# Reading a minibinder interface on carbamoyl phosphate synthase

The starting design is an 85-residue minibinder that lays its third and fourth helices against a helical patch of its target, the MGS-like domain of the carbamoyl phosphate synthase large chain from Xylella fastidiosa.

Target sequence: IRAPQPGRAFVSVRDPDKKRVLPVVLALVERGFGVVATAGTYAWLQQNGVACEVVNKVAEGRPHIVDLIKNGEIVYIINTTEGRAAIADSFSIRREALQHCVTYSTTIAGAKALVNSLEFRGTGPVWSLQELHKELQV

Starting design: SARRDARRAIRNARKLKKKFPNSKKVQKEAKELIKDIRILEKLGAEQPLSLVADILEKLQEEDEEMVAKLLKEMTDYLKKVKANQ

In silico complex, binder last:
Amino acid sequence: IRAPQPGRAFVSVRDPDKKRVLPVVLALVERGFGVVATAGTYAWLQQNGVACEVVNKVAEGRPHIVDLIKNGEIVYIINTTEGRAAIADSFSIRREALQHCVTYSTTIAGAKALVNSLEFRGTGPVWSLQELHKELQV
Amino acid sequence: SARRDARRAIRNARKLKKKFPNSKKVQKEAKELIKDIRILEKLGAEQPLSLVADILEKLQEEDEEMVAKLLKEMTDYLKKVKANQ
């Protein structure tokens, strides 16, 4: 059994998803994941008692989320943002995530299912999300 | 599937060409993008095609500046994917 390194999850969600993402993020924290979020999501999570760090959108300048992905710091992504400001950022984030085999969820339901599946592999996660990503590709 | 994603992407790229008929940038980049989509479809590159199809769908409501910018970025991305096959 391989000992996993603690990893960071990037969370950036549109306003209608903020309430629903909270239990998913709490489940990630409970399993030892760190949380990094863009400013609006960060403010919501902090307001609700979640310890997390803030990171720039690509458009806001470096250092930003794509830098963290390139450095291997991000093991899982939840991104439900939409609209004009989000299109270019989302493309940059998703293409870098694909290159680094980082699992990417675009819906809260998908994120909830993935995080819940971590509990079926034993006591606490022992995999990187890159390895879990491979398992979910059936 | 790669086929479904390629069809979706090509349809939306063609719609953008019709929406901006006088944009040399949109015409050039969409034409190149369609060529690369077809190559990657035959190679089964499902995840890159799904990503491009999603972005093209979102671009349908955007102005010429955003469309031209993202078409170029997607073209550059697929050329990189193709080179790594």

Binder L51, I55, L70, E73, M74 and Y77 gather around target F91. Binder D54, E62 and E73 form salt bridges with target R94, R84 and R95, respectively. All structures and binding outcomes here are computed, not measured, and may be mistaken.

Mutations always refer to the binder. Each variant is compared with the parent sequence, the best design so far, which changes only where stated.

## 1. P48G+E62V+E73L

Problem: Binder P48 grazes target L98, while the two glutamates pair with target R84 and R95. What does P48G+E62V+E73L do?

Solution: It gives a far poorer predicted binder, with no reliable placement on the target. Losing acids beside arginines may contribute, but the mutations cannot be judged separately.

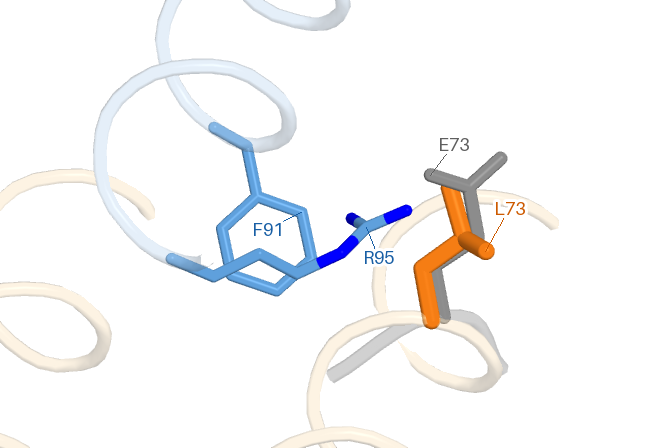
E73L overlaid on the parent pose near target F91 and R95, with the old side chain gray, the new one orange and target residues blue. The close-ups each come from a single predicted structure, whose polar contacts are dashed; the text counts only contacts that most of the models share.

## 2. I55N+E62D+D63S

Problem: Binder I55 rests on target F91, and binder E62 pairs with target R84, which binder D63 brushes. How does I55N+E62D+D63S fare?

Solution: This is a much poorer predicted binder, lacking a dependable pose. Polarity beside the aromatic ring, the altered loop, or both could be responsible.

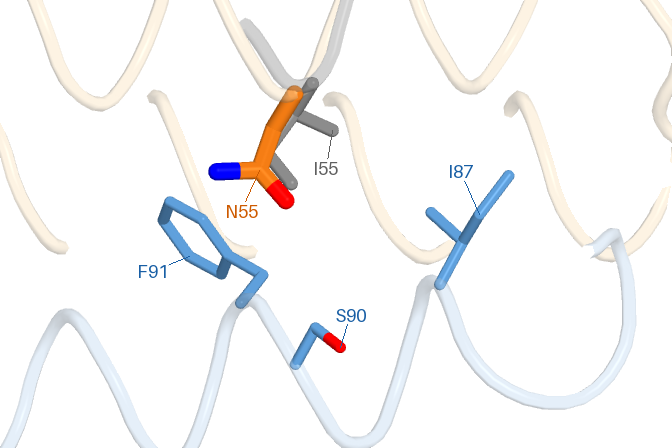
I55N with target I87, S90 and F91.

## 3. L51F+K58L+E73G

Problem: Binder L51 touches target F91, R94, R95 and L98, binder K58 meets target I87, and binder E73 contacts target F91 and R95. What follows from L51F+K58L+E73G?

Solution: A poorer predicted binder results, in a different pose. The phenylalanine meets target R94, L98 and Y104, the leucine covers target I87, A88 and F91, and the glycine skims target L98. The reshaped hydrophobic face may favor another arrangement, at the cost of a salt bridge.

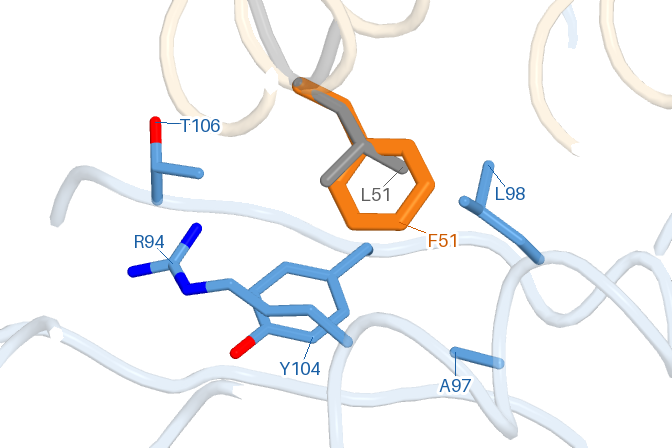
L51F with the parent overlaid on the new pose, near target R94, L98 and Y104.

## 4. L51A+L59P+M66G

Problem: Binder L51 lies against the patch around target F91, binder L59 touches target I87, and binder M66 just reaches target R84. What about L51A+L59P+M66G?

Solution: The variant is a far poorer predicted binder and has no trustworthy pose. Proline and glycine both tend to destabilize helices, so the scaffold may suffer along with the packing.

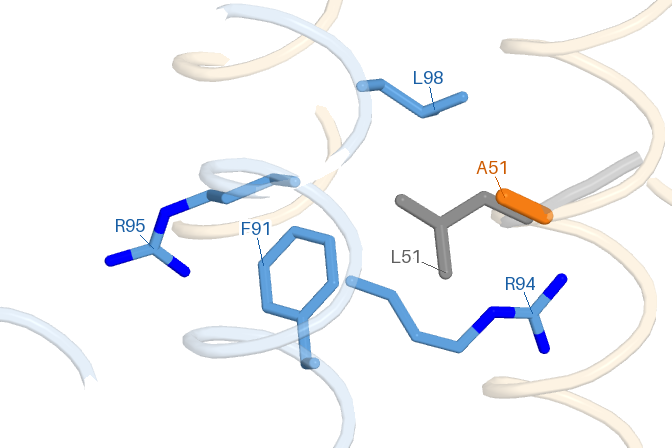
L51A overlaid on the parent pose, with target F91, R94, R95 and L98.

## 5. E62D

Problem: In the binder's loop, E62 lies along target R84 and pairs with its charge. What happens with E62D, one methylene shorter?

Solution: E62D alone makes a much poorer predicted binder, whose placement is uncertain. Aspartate may hold the charge in an awkward spot or alter the loop's preferred shape.

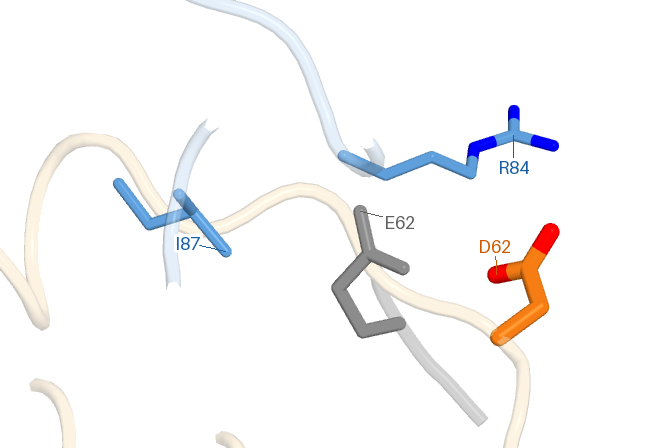
E62D with target R84 and I87.

## 6. L51D+E62D+E73V

Problem: Binder L51 nestles against target F91 and its neighbors, while binder E62 and E73 pair with target arginines. How does L51D+E62D+E73V compare?

Solution: It is a far poorer predicted binder, and no clear pose emerges. E62D is enough for such a drop, so any added cost of putting charge on the hydrophobic patch stays hidden.

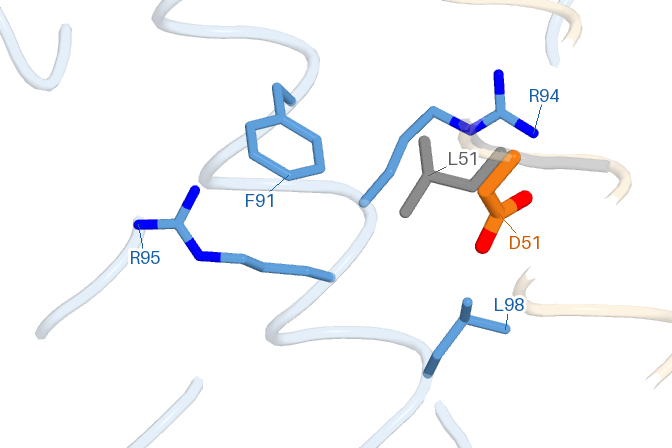
L51D overlaid on the parent pose, with target F91, R94, R95 and L98.

## 7. E62G

Problem: E62G removes the side chain that forms a salt bridge with target R84. What is the effect?

Solution: The variant is a better predicted binder and becomes the parent sequence. The glycine hardly touches target R84, but binder E61 gains a backbone hydrogen bond to that arginine. Glycine's flexibility may let the loop settle in a way aspartate cannot. Losing the salt bridge therefore cannot by itself explain E62D.

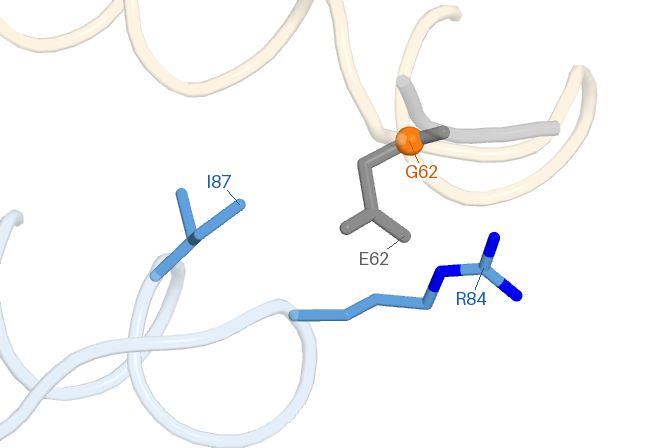
E62G with target R84 and I87.

## 8. Y77I

Problem: Binder Y77 leans on target F91 and R95. What does Y77I do to the new parent sequence?

Solution: It produces a far poorer predicted binder with no reliable pose. A broad aromatic ring probably fits against phenylalanine and arginine in a way that branched isoleucine cannot.

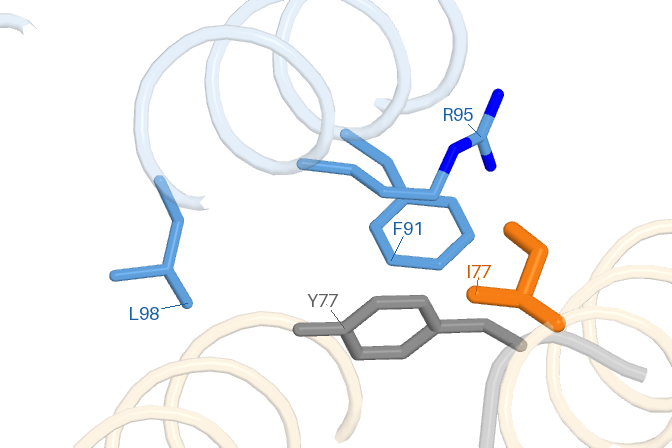
Y77I overlaid on the parent pose, with target F91, R95 and L98.

## 9. D54L

Problem: Binder D54 forms a salt bridge with target R94. How does D54L, similar in size but nonpolar, fare?

Solution: The result is a much poorer predicted binder, without a convincing placement. Leucine cannot pair with the arginine's charge, which suggests that this salt bridge helps anchor the helix.

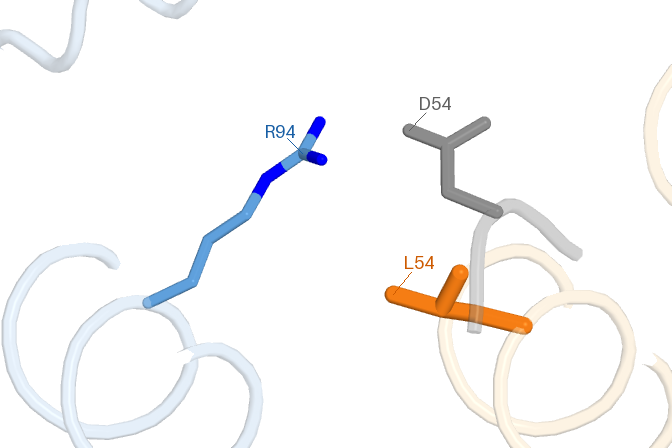
D54L overlaid on the parent pose, with target R94.

## 10. Q47N+P48I+L59K

Problem: Binder Q47 and P48 now both rest on target L98, and binder L59 only grazes target I87. What comes of Q47N+P48I+L59K?

Solution: A far poorer predicted binder emerges, its pose unresolved. Disturbed packing at target L98 or added positive charge near an arginine-rich surface could be the cause.

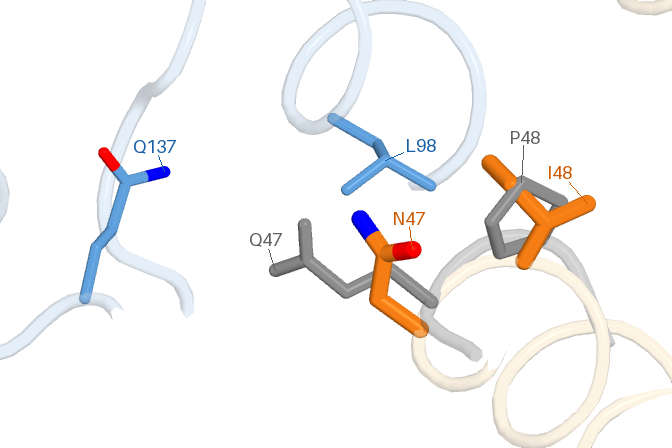
Q47N+P48I overlaid on the parent pose, with target L98 and Q137.

## 11. S50E+D54H+D63E

Problem: Target R94 pairs with binder D54 and brushes binder S50, while target R84 brushes binder D63. What does S50E+D54H+D63E change?

Solution: It makes a poorer predicted binder. Binder E50 and H54 only graze target R94, the histidine also skims target E82, and binder E63 has no lasting contact. Target R84 loses its hydrogen bond with binder E61 and its packing with binder M66. The new acid apparently fails to replace the lost salt bridge.

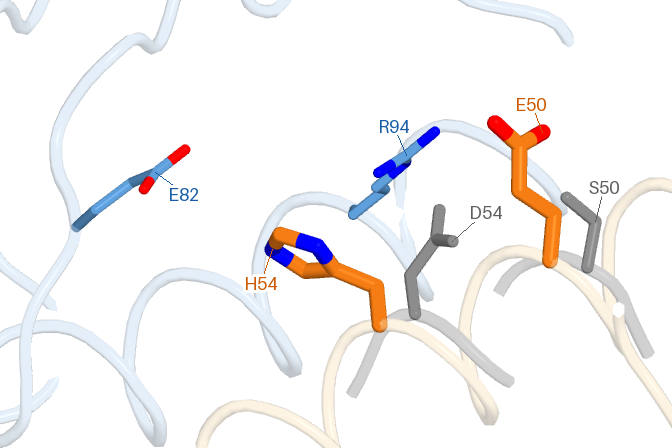
S50E+D54H with target E82 and R94.

## 12. L51A

Problem: Binder L51 sits against target F91, R94 and R95. How does L51A fare alone?

Solution: Alanine gives a poorer predicted binder. It keeps only target R94, although binder I55 gains target S90 and binder K58 hydrogen-bonds to the backbone of target T81. These additions seem not to compensate for leucine's nonpolar bulk.

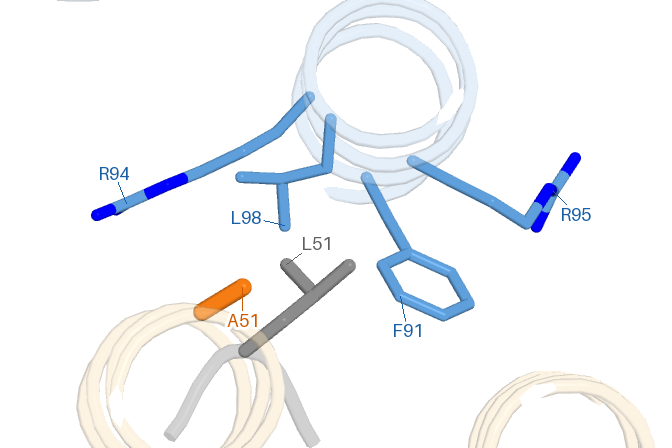
L51A with target F91, R94, R95 and L98.

## 13. I55M

Problem: Binder I55 contacts target F91. What happens with the longer, more flexible side chain of I55M?

Solution: Predicted binding is about the same, and isoleucine stays. Methionine reaches target I87 and S90 as well as F91, so wider contact need not bring a benefit. Either residue probably covers the ring adequately.

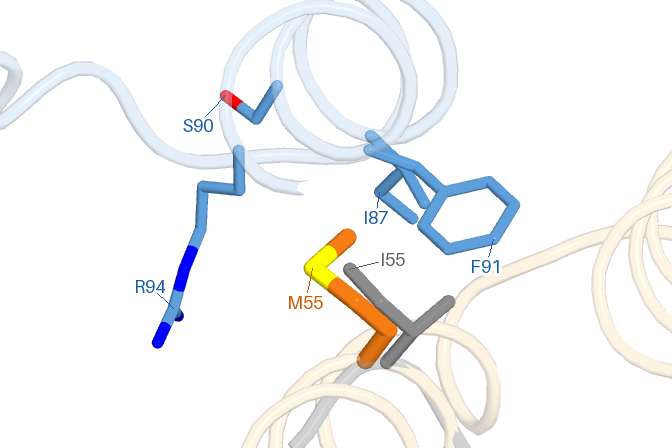
I55M with target I87, S90, F91 and R94.

## 14. I55Q+L59R+E61G

Problem: Binder I55 meets target F91, binder L59 skims target I87, and binder E61 has a backbone hydrogen bond to target R84. What about I55Q+L59R+E61G?

Solution: This is a far poorer predicted binder, with a shifted pose. The glutamine keeps target F91 and hydrogen-bonds to the backbone of target I87, and the arginine lies on target I87 and A88. However, the glycine scarcely touches target R84, and binder M66 and L70 lose their packing on target R84 and A88, respectively. The shift seems to cost more than it supplies.

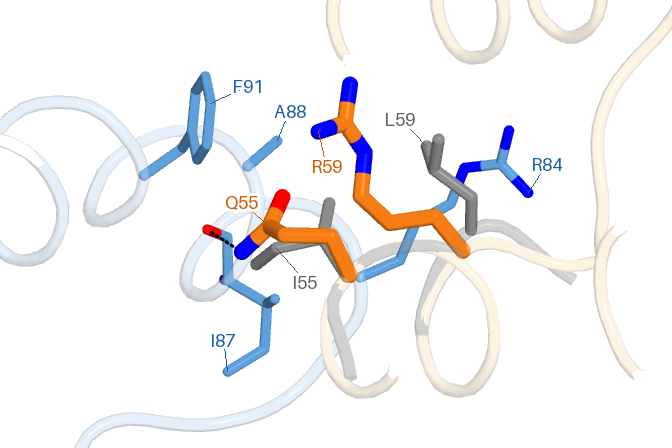
I55Q+L59R with target R84, I87, A88 and F91.

## 15. P48N+E61R+M66L

Problem: Binder P48 rests on target L98, binder E61 hydrogen-bonds to target R84, and binder M66 touches target R84 and I87. How does P48N+E61R+M66L compare?

Solution: It is a better predicted binder, and all three mutations enter the parent sequence. The asparagine only brushes target L98, the arginine has no steady contact, and the leucine keeps target R84. Binder D63 gains a salt bridge with target R84, which may explain the improvement, though no single mutation can take credit.

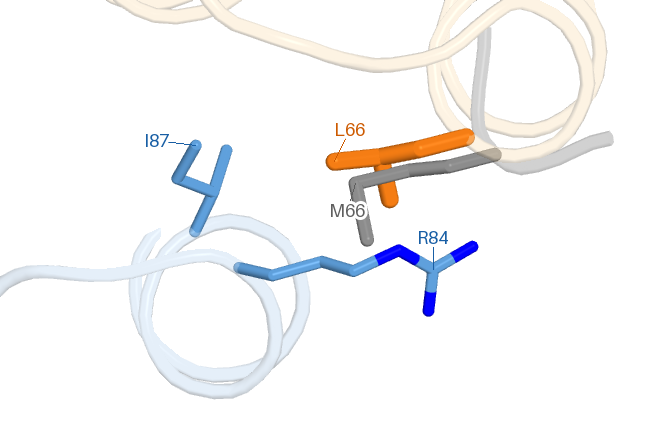
M66L with target R84 and I87.

## 16. L70M

Problem: Binder L70 covers target I87 and A88. What does L70M do?

Solution: The variant is a comparable predicted binder and is not carried forward. Methionine keeps those contacts and adds target F91, suggesting that either nonpolar chain suits this spot.

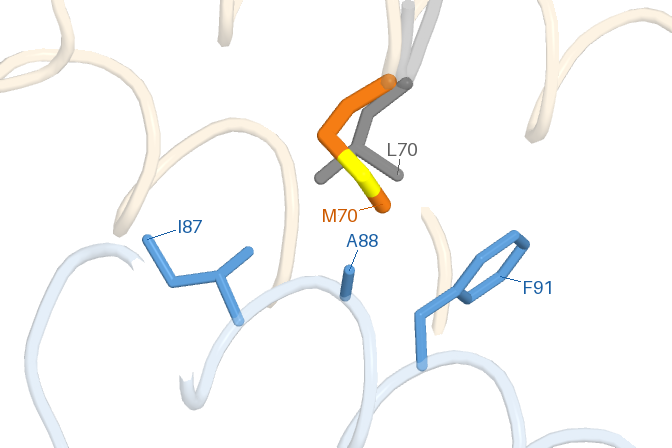
L70M with target I87, A88 and F91.

## 17. E41A

Problem: Binder E41, in the second helix, makes no lasting target contact. What follows from E41A?

Solution: Predicted binding is essentially unchanged, so the parent sequence stands. Alanine makes no steady contact either and probably preserves the helix.

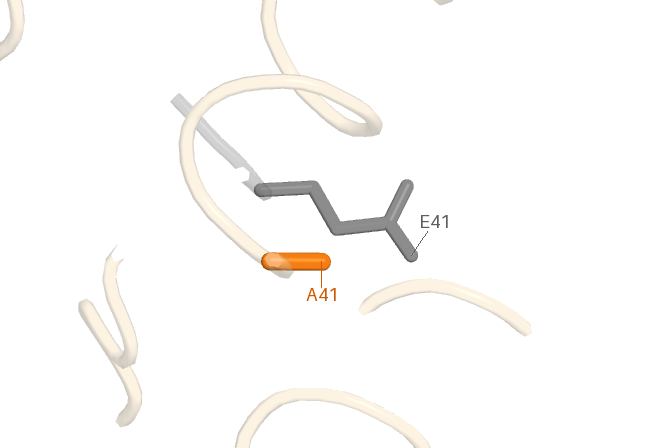
E41A, with no target residue near enough to draw.

## 18. I55N

Problem: Binder I55 still lies against target F91. How does I55N fare by itself?

Solution: Asparagine yields a poorer predicted binder. It keeps target F91 and hydrogen-bonds to target S90. Binder L51 gains target L98 and binder L66 gains target I87, while binder K58 moves from target I87 to S90 and binder L70 loses target A88. The hydrogen bond probably does not repay stripping water from an amide.

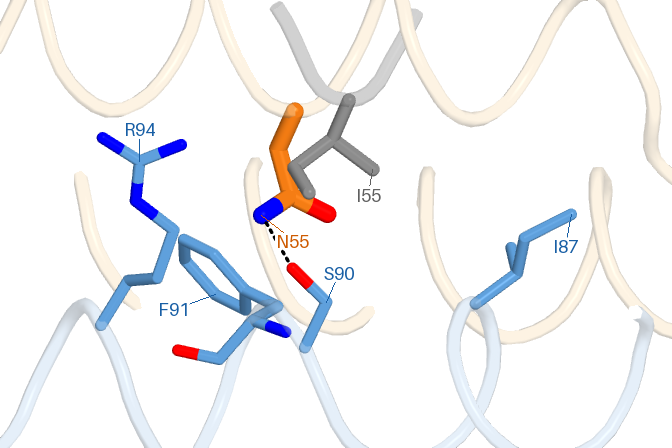
I55N with target I87, S90, F91 and R94.

## 19. D54W+M74V+Y77Q

Problem: Binder D54 pairs with target R94, binder M74 touches target F91, and binder Y77 meets target F91 and R95. What does D54W+M74V+Y77Q give?

Solution: It gives a much poorer predicted binder with no dependable pose. Losing both the acid and the aromatic ring is a likely cause, consistent with D54L and Y77I. The share due to M74V is unknown.

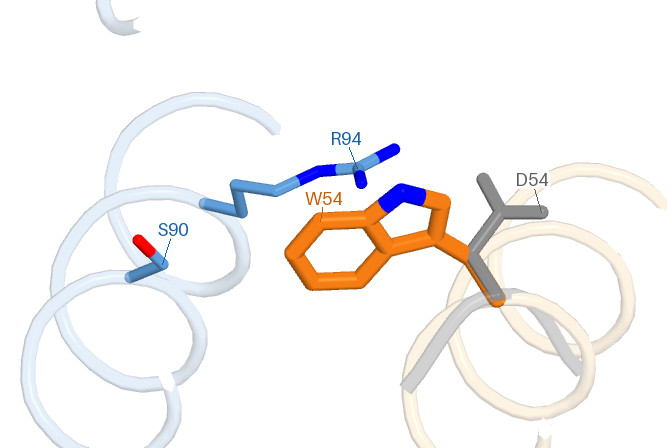
D54W overlaid on the parent pose, with target S90 and R94.

## What the target wants

The best design is variant 15, which carries P48N+E61R+E62G+M66L and is a far better predicted binder than the start.

Final sequence: SARRDARRAIRNARKLKKKFPNSKKVQKEAKELIKDIRILEKLGAEQNLSLVADILEKLQRGDEELVAKLLKEMTDYLKKVKANQ

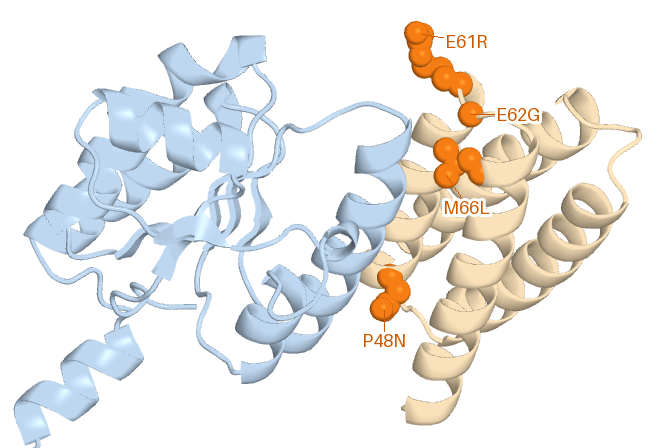
The final complex, with the target pale blue, the binder pale orange and side chains that differ from the start as orange spheres.

The predictions favor a nonpolar cluster around target F91 and I87: leucine rather than alanine at binder position 51, isoleucine or methionine at 55, leucine or methionine at 70, and tyrosine at 77. In the confidently modelled final interface, binder E73 and M74 also touch target F91, binder K58 meets target I87, and binder Q47 rests on target L98, though none of these is tested alone.

Beside that cluster, the predictions favor acids facing arginines, with binder D54 at target R94 and binder D63 and E65 at target R84. At binder position 62, in the loop, they prefer glycine to either acid.

They disfavor aspartate at binder position 62, a polar amide at 55, and loss of the acid at 54 or the ring at 77. Extra contacts alone do not ensure a better predicted binder, since the chemistry of each side chain also has to suit the surface it meets.